The target was a DUF3806 domain-containing protein from Neorhodopirellula pilleata: MFAFLLSLVGCAPSNKAGGSIEDSIRQLTSEDESYLNTKRAVFTRDSPDDVRARFKNALLGKGNMSLADDLEAIGVVFGDLIANDSPMTWVTVEFEGERMFAMTYPKTSVVLFPIAMIDKRARKGEVIDLPTLVSDTIATVERSIQNPEYQR

The starting design was a minibinder of 63 residues: MKRVLQLLMYGKSKSQVEEIEEFLEELKEEFPNVISAKISPVAAKRGTIYFIQVVVEDDDDEQ

Backbone model:
Amino acid sequence: MFAFLLSLVGCAPSNKAGGSIEDSIRQLTSEDESYLNTKRAVFTRDSPDDVRARFKNALLGKGNMSLADDLEAIGVVFGDLIANDSPMTWVTVEFEGERMFAMTYPKTSVVLFPIAMIDKRARKGEVIDLPTLVSDTIATVERSIQNPEYQR
Amino acid sequence: MKRVLQLLMYGKSKSQVEEIEEFLEELKEEFPNVISAKISPVAAKRGTIYFIQVVVEDDDDEQ
């Protein structure tokens, strides 16, 4: 389960006291990079026959929550697209005692959770327009960081 | 209750993408509870990623 309450943390409230999520920002370790690379590789593995079988099995009730690993991989790709089109970079943060993948805008307190953003929308049955979600997310962050509260 | 079934594809030829497009049309014909089935190109640094989304309406929606 990758859904969590802070899927839109990019506009998180200013830290009114210590212990904020942005204080826990850490650079990726080599293990973190390796994990993200395994998720990046997911989208290269299936042949057209594999794709057809996966959708058919899911529709016939033979697949379970069947595409959950692909959903996380889509979240990683979403974060990569954000990083390609903005200064934002992958980091980890601590949230509710768990170290999690996130993205930050340099010199700001902005923290995004791209994996959760995709997971939340998919679980709600929302069709995702990935290029638009990328551009809207970047625009929202860039508007938000005009506010001095987000500068660090 | 709606579910969205999702996959990405990368490194596929034009004819392979056309195979999937044809399949998605067949899915909509075969399964009445498929209300949408789309494949969309997404430009990425390493080339074009194809994002497939199939929206399914299920009758056993329990809250």

The site was a largely hydrophobic surface formed by target helices and their neighboring loops. The binder's first strand ran through the middle of it, against the target's Phe43, Val51, Phe55 and Ile74. On one side, the binder's first helix lay along the target stretch from Pro48 to Leu59, forming salt bridges with Arg52 and Lys56. On the other, its second and third strands reached target residues around Ile128 and Leu130.

All structures and binding outcomes described here were computed, with no laboratory measurement behind them. Each design made one replacement in the template, meaning the best binder found up to that point.

The first design carried F51L, in the binder's third strand, where Phe51 had rested against the target's Ile74, Ile128 and Leu130. Predicted affinity fell. Leucine left those partners and touched the target's Pro131 instead, suggesting that the broad aromatic ring spanned a hydrophobic patch that a smaller side chain could not.

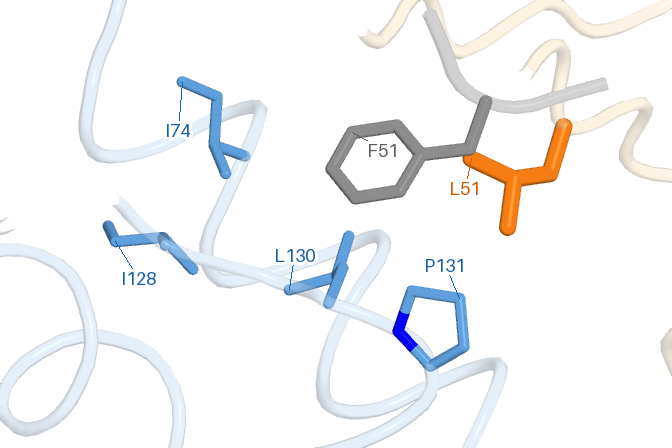
F51L beside target Ile74, Ile128, Leu130 and Pro131, with the old side chain in gray, the new one in orange and target residues in blue. Only one of the repeated predictions is pictured each time, with dashes for its possible hydrogen bonds; some don't hold up in repeat predictions, and the text doesn't count them.

L5F changed a first-strand leucine nestled among the target's Phe55, Ala58, Leu59 and Leu67. The design ranked about level with the template and was not adopted. Phenylalanine kept Phe55 and Ala58 while trading the others for the target's Met65, apparently an even exchange of nonpolar surfaces.

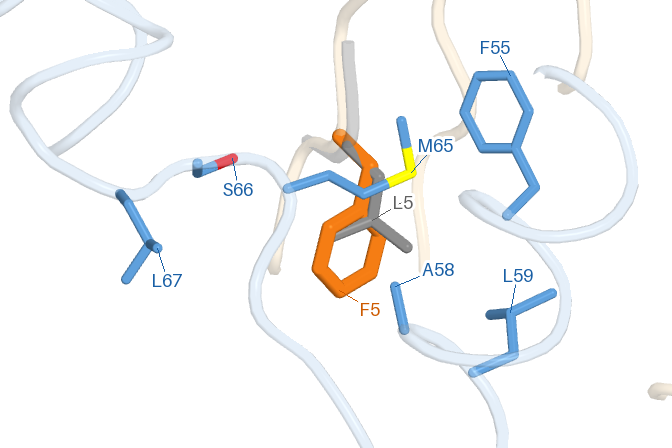
L5F among target Phe55, Ala58, Leu59, Met65 and Leu67.

In the binder's first helix, Q16L replaced a glutamine that leaned on the target's Pro48. This was inferior by the score. Leucine still met Pro48, and the mixed gains and losses elsewhere offered no clear explanation.

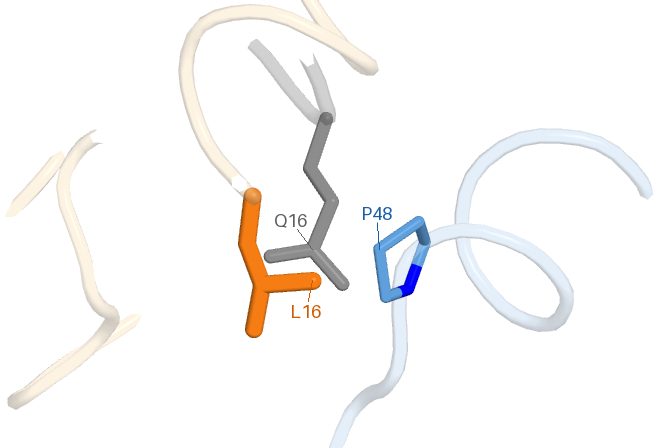
Q16L next to target Pro48.

F31L altered the loop after that helix, where Phe31 covered the target's Lys56, Leu59 and Leu60. Computed binding went down. Leucine only grazed Leu59, and the binder's Leu27, Glu30 and Val34 also lost target contacts. The large ring probably helped seat this whole corner of the binder.

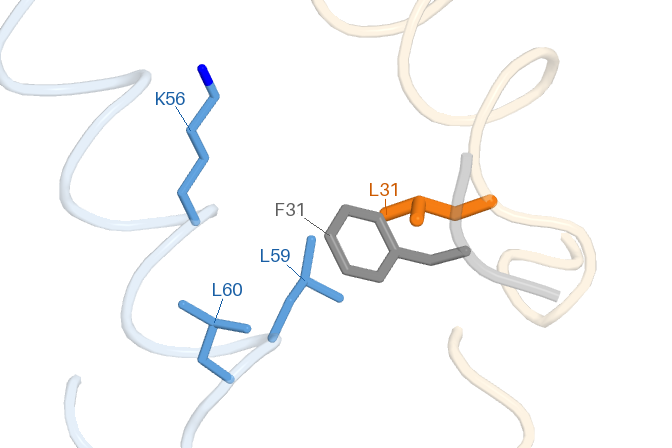
F31L with target Lys56, Leu59 and Leu60.

L5W put tryptophan in place of the leucine lying against the target's Phe55, Ala58, Leu59 and Leu67. It ranked worse. The indole retained all but Leu67 and reached the target's Met65, while the binder's Leu7, Leu27 and Phe31 each lost some contact. Since phenylalanine had been tolerated, the larger ring may have been enough to displace other parts of the interface.

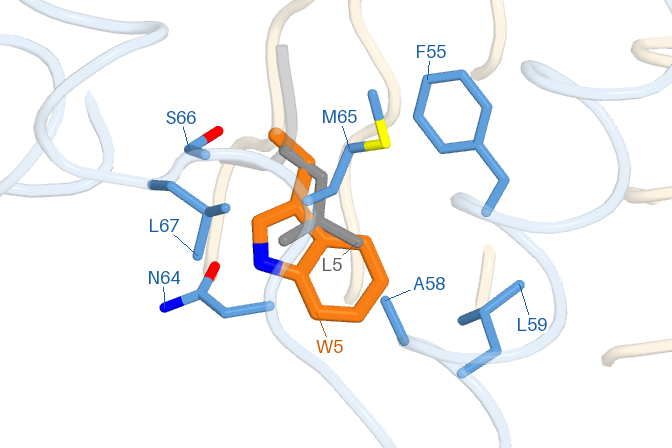
L5W surrounded by target Phe55, Ala58, Leu59, Met65 and Leu67.

Farther along the first strand, L8R replaced a leucine in contact with the target's Phe43, Ile74 and Val77. Predicted affinity fell sharply. The binder could no longer be placed reliably on the target, so there were no new contacts to interpret. A likely cause was the cost of stripping water from a charged side chain in such nonpolar surroundings.

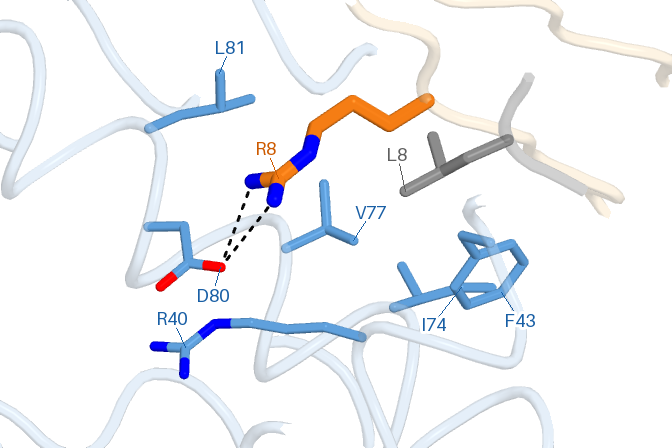
L8R near target Phe43, Ile74, Val77 and Leu81.

E30D shortened an acidic side chain in the binder's first helix, where Glu30 formed a salt bridge with the target's Lys56. The replacement was predicted to improve binding, and it entered the template. Aspartate had no lasting contact with the target, and the binder's Leu27 and Phe31 also let go of Lys56, while its Lys12 gained contact with the target's Ser47 and Pro48. A small shift in how the binder sat may have been worth more than the salt bridge, a kind of interaction that often contributes little when exposed to water.

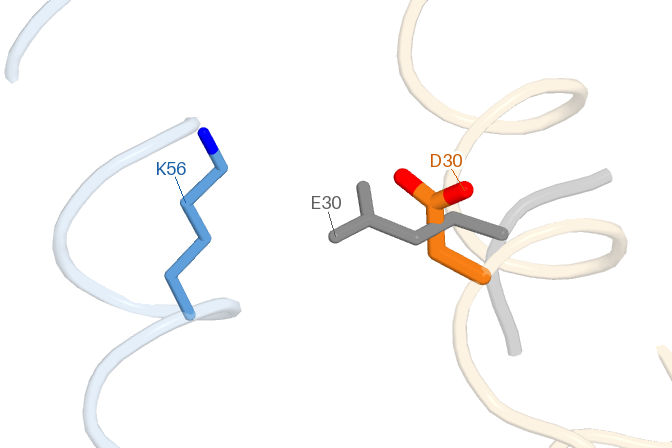
E30D and target Lys56.

With Asp30 in place, L5Y exchanged the leucine beside the target's Phe55, Ala58, Leu59 and Leu67 for tyrosine. The design was inferior by the score. Tyrosine kept all but Leu59, which also lost its contact with the binder's Val56. Phenylalanine had given up Leu59 without penalty, so a better guess was that tyrosine and tryptophan both brought too much bulk, or an unwelcome polar group.

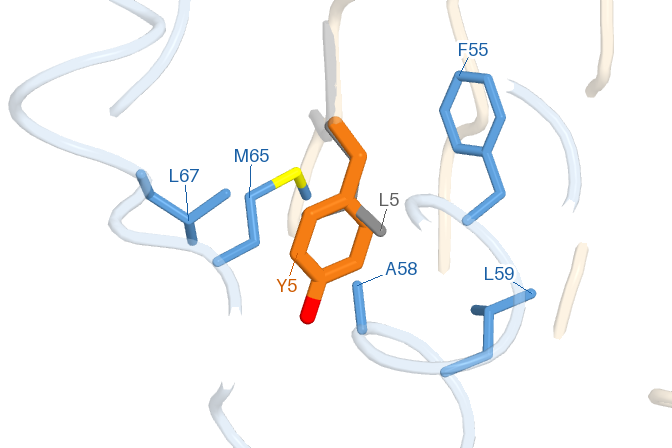
L5Y with target Phe55, Ala58, Leu59, Met65 and Leu67.

M9K swapped out the first-strand methionine that touched the target's Val51. Computed binding went down steeply, and no dependable arrangement of the complex emerged. Lysine is long and flexible like methionine, which pointed to its charge as the probable difficulty beside a hydrophobic surface.

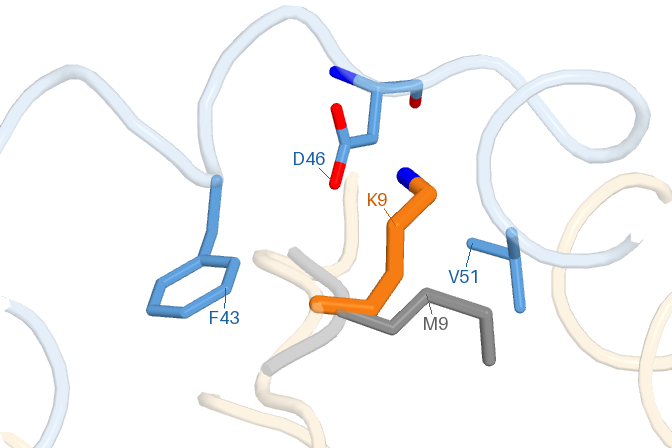
M9K near target Phe43, Asp46 and Val51.

Near the start of the same strand, R3M replaced an arginine that only brushed the target's Ala122 and Gly125. It ranked far worse. Methionine made a glancing contact with Gly125, and so small a difference did not account for the size of the drop.

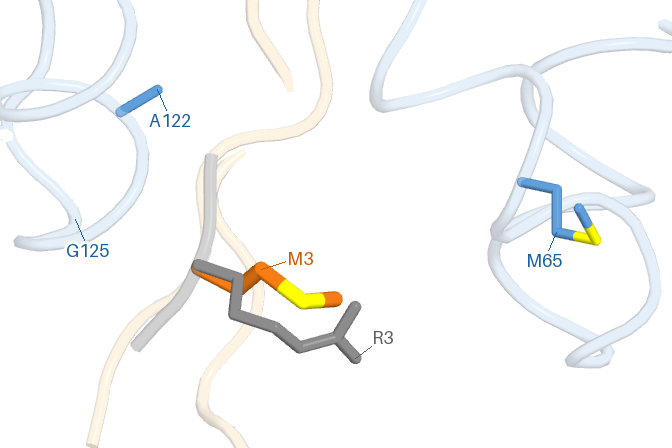
R3M with target Met65, Ala122 and Gly125.

L7A trimmed a first-strand leucine that, in the current template, met the target's Phe43, Val51, Arg54 and Phe55. Predicted affinity rose, and Ala7 was carried forward with Asp30. Alanine touched only Phe43 and Phe55. Its methyl group may have let the strand settle more comfortably against those rings, where leucine had made more contact but perhaps crowded them.

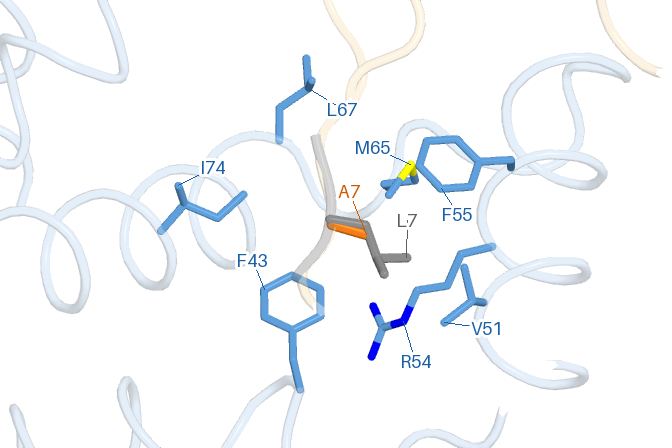
L7A among target Phe43, Val51, Arg54 and Phe55.

Next door, Q6M replaced a glutamine lying against the target's Leu71 and Ile74. This design was superior by the score, so Met6 joined Ala7 and Asp30 in the template. Methionine held both contacts and extended to the target's Ala122 and Ile128. A flexible, nonpolar chain plausibly filled this hydrophobic pocket better than an amide in need of hydrogen-bond partners.

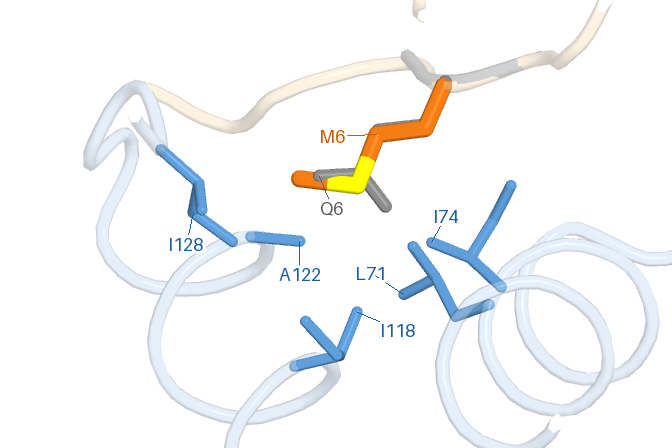
Q6M among target Leu71, Ile74, Ile118, Ala122 and Ile128.

Y10K changed the far end of the first strand, where Tyr10 lay on the target's Phe43 and Thr44. The replacement was predicted to impair binding. Lysine found no stable partner, and the binder's Lys12 lost touch with the target's Pro48. The charged chain seemed a poor substitute for a flat ring against Phe43.

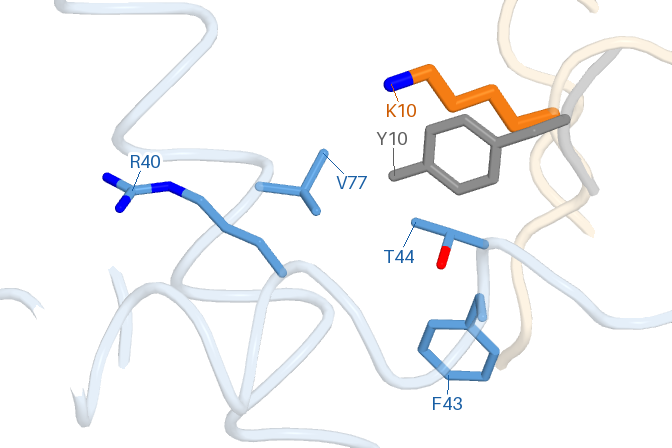
Y10K beside target Arg40, Phe43, Thr44 and Val77.

Y10M put methionine in place of that same tyrosine on the target's Phe43 and Thr44. Computed binding went down. Methionine preserved both contacts and its backbone formed a hydrogen bond with that of Phe43, but the binder's Ala7 came away from Phe43. Together with the lysine result, this suggested that the position benefited from tyrosine's shape, beyond simple hydrophobicity.

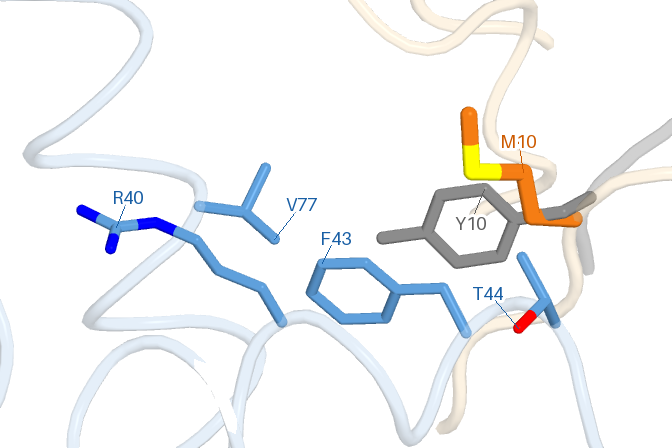
Y10M beside target Arg40, Phe43, Thr44 and Val77.

V4I enlarged a first-strand valine that touched the target's Ala122, Gly125 and Glu126 and shared a backbone hydrogen bond with Ala122. Predicted affinity was essentially unchanged, and the template kept valine. Isoleucine maintained these interactions and added the target's Val127, which the binder's Gln53 gave up. The gains and losses may simply have cancelled.

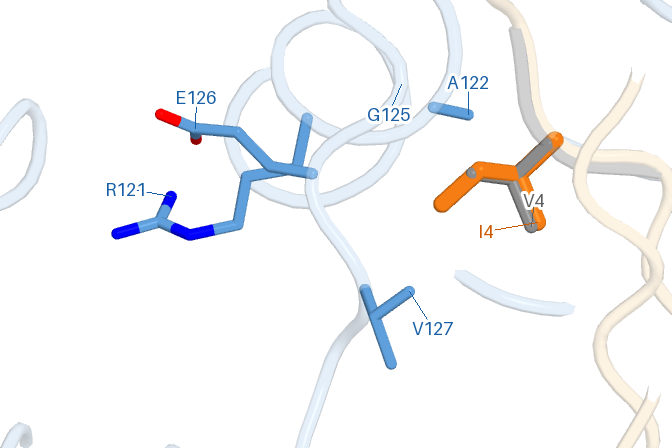
V4I with target Ala122, Gly125, Glu126 and Val127.

L8Y introduced a ring where the binder's Leu8 sat against the target's Phe43, Ile74 and Val77. The design ranked worse. Tyrosine kept those partners and hydrogen-bonded to the backbone of the target's Arg40, but the binder's Tyr10 lost Phe43 and Thr44, and its Lys12 lost Ser47. Like arginine, tyrosine was probably too long and polar for a space that suited leucine.

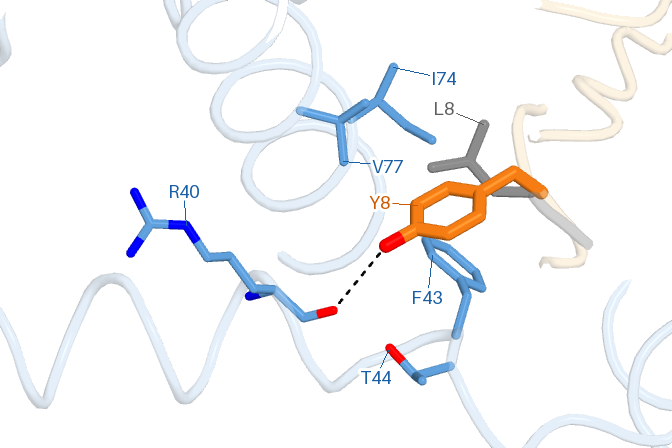
L8Y among target Arg40, Phe43, Thr44, Ile74 and Val77.

In the first helix, E19Q removed the charge from a glutamate that formed a salt bridge with the target's Arg52. Computed binding held steady, and Glu19 stayed in the template. Glutamine merely skimmed the target's Pro48 and Arg52, implying that the salt bridge had offered little net benefit.

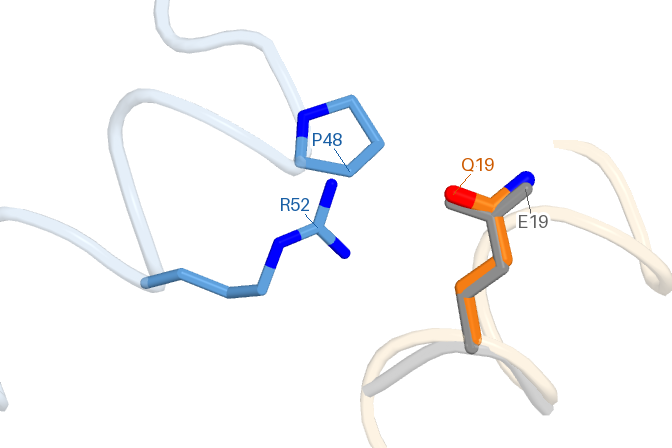
E19Q near target Pro48 and Arg52.

I20Y replaced the adjacent isoleucine, which rested on the target's Pro48 and Val51. Predicted affinity fell. Tyrosine kept both, reached the target's Arg52, and made hydrogen bonds to the backbone at Pro48 and Arg52. Meanwhile, the binder's Lys12 and Gln16 lost contacts and its Glu19 lost the salt bridge. The larger side chain appeared to make room for itself at its neighbors' expense.

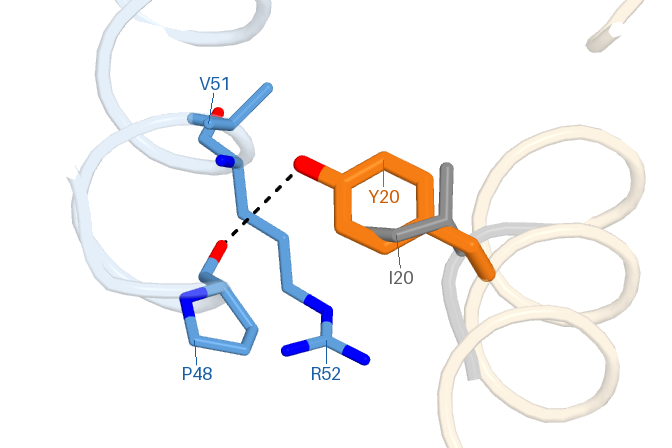
I20Y beside target Pro48, Val51 and Arg52.

The best design overall was Q6M+L7A+E30D, which ranked far better than the start and had a confidently predicted interface. Its sequence was: MKRVLMALMYGKSKSQVEEIEEFLEELKEDFPNVISAKISPVAAKRGTIYFIQVVVEDDDDEQ

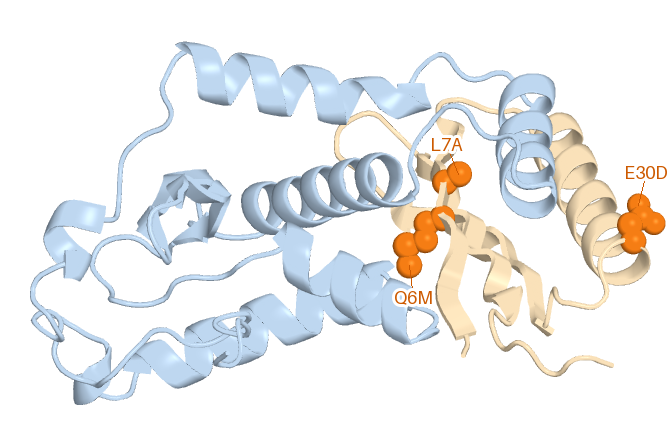
The whole final complex, with the target in pale blue, the binder in pale orange and the side chains of Q6M+L7A+E30D as orange spheres.

Against this target, the predictions favored a binder built around a hydrophobic first strand with carefully sized side chains. That meant methionine at position 6 for the pocket formed by the target's Leu71, Ile74, Ala122 and Ile128, and a small alanine at 7 against its Phe43 and Phe55. It also meant leucine at 8, methionine at 9 and aromatic tyrosine at 10. Binder position 4 accepted valine or isoleucine, and position 5 leucine or phenylalanine. The binder's Arg3 was worth keeping, although its contacts did not show why.

On the flanks, the predictions preferred phenylalanine to leucine at binder positions 31 and 51, facing the target's Leu59 and Ile128 patches respectively. In the binder's helix they favored glutamine at 16, isoleucine at 20 and the short aspartate at 30, and neither salt bridge to the target appeared necessary.

The replacements to avoid, by these predictions, included positive charges at binder positions 8 to 10, tyrosine or tryptophan at 5, and tyrosine at 8 or 20, where new hydrogen bonds came with the loss of neighboring contacts.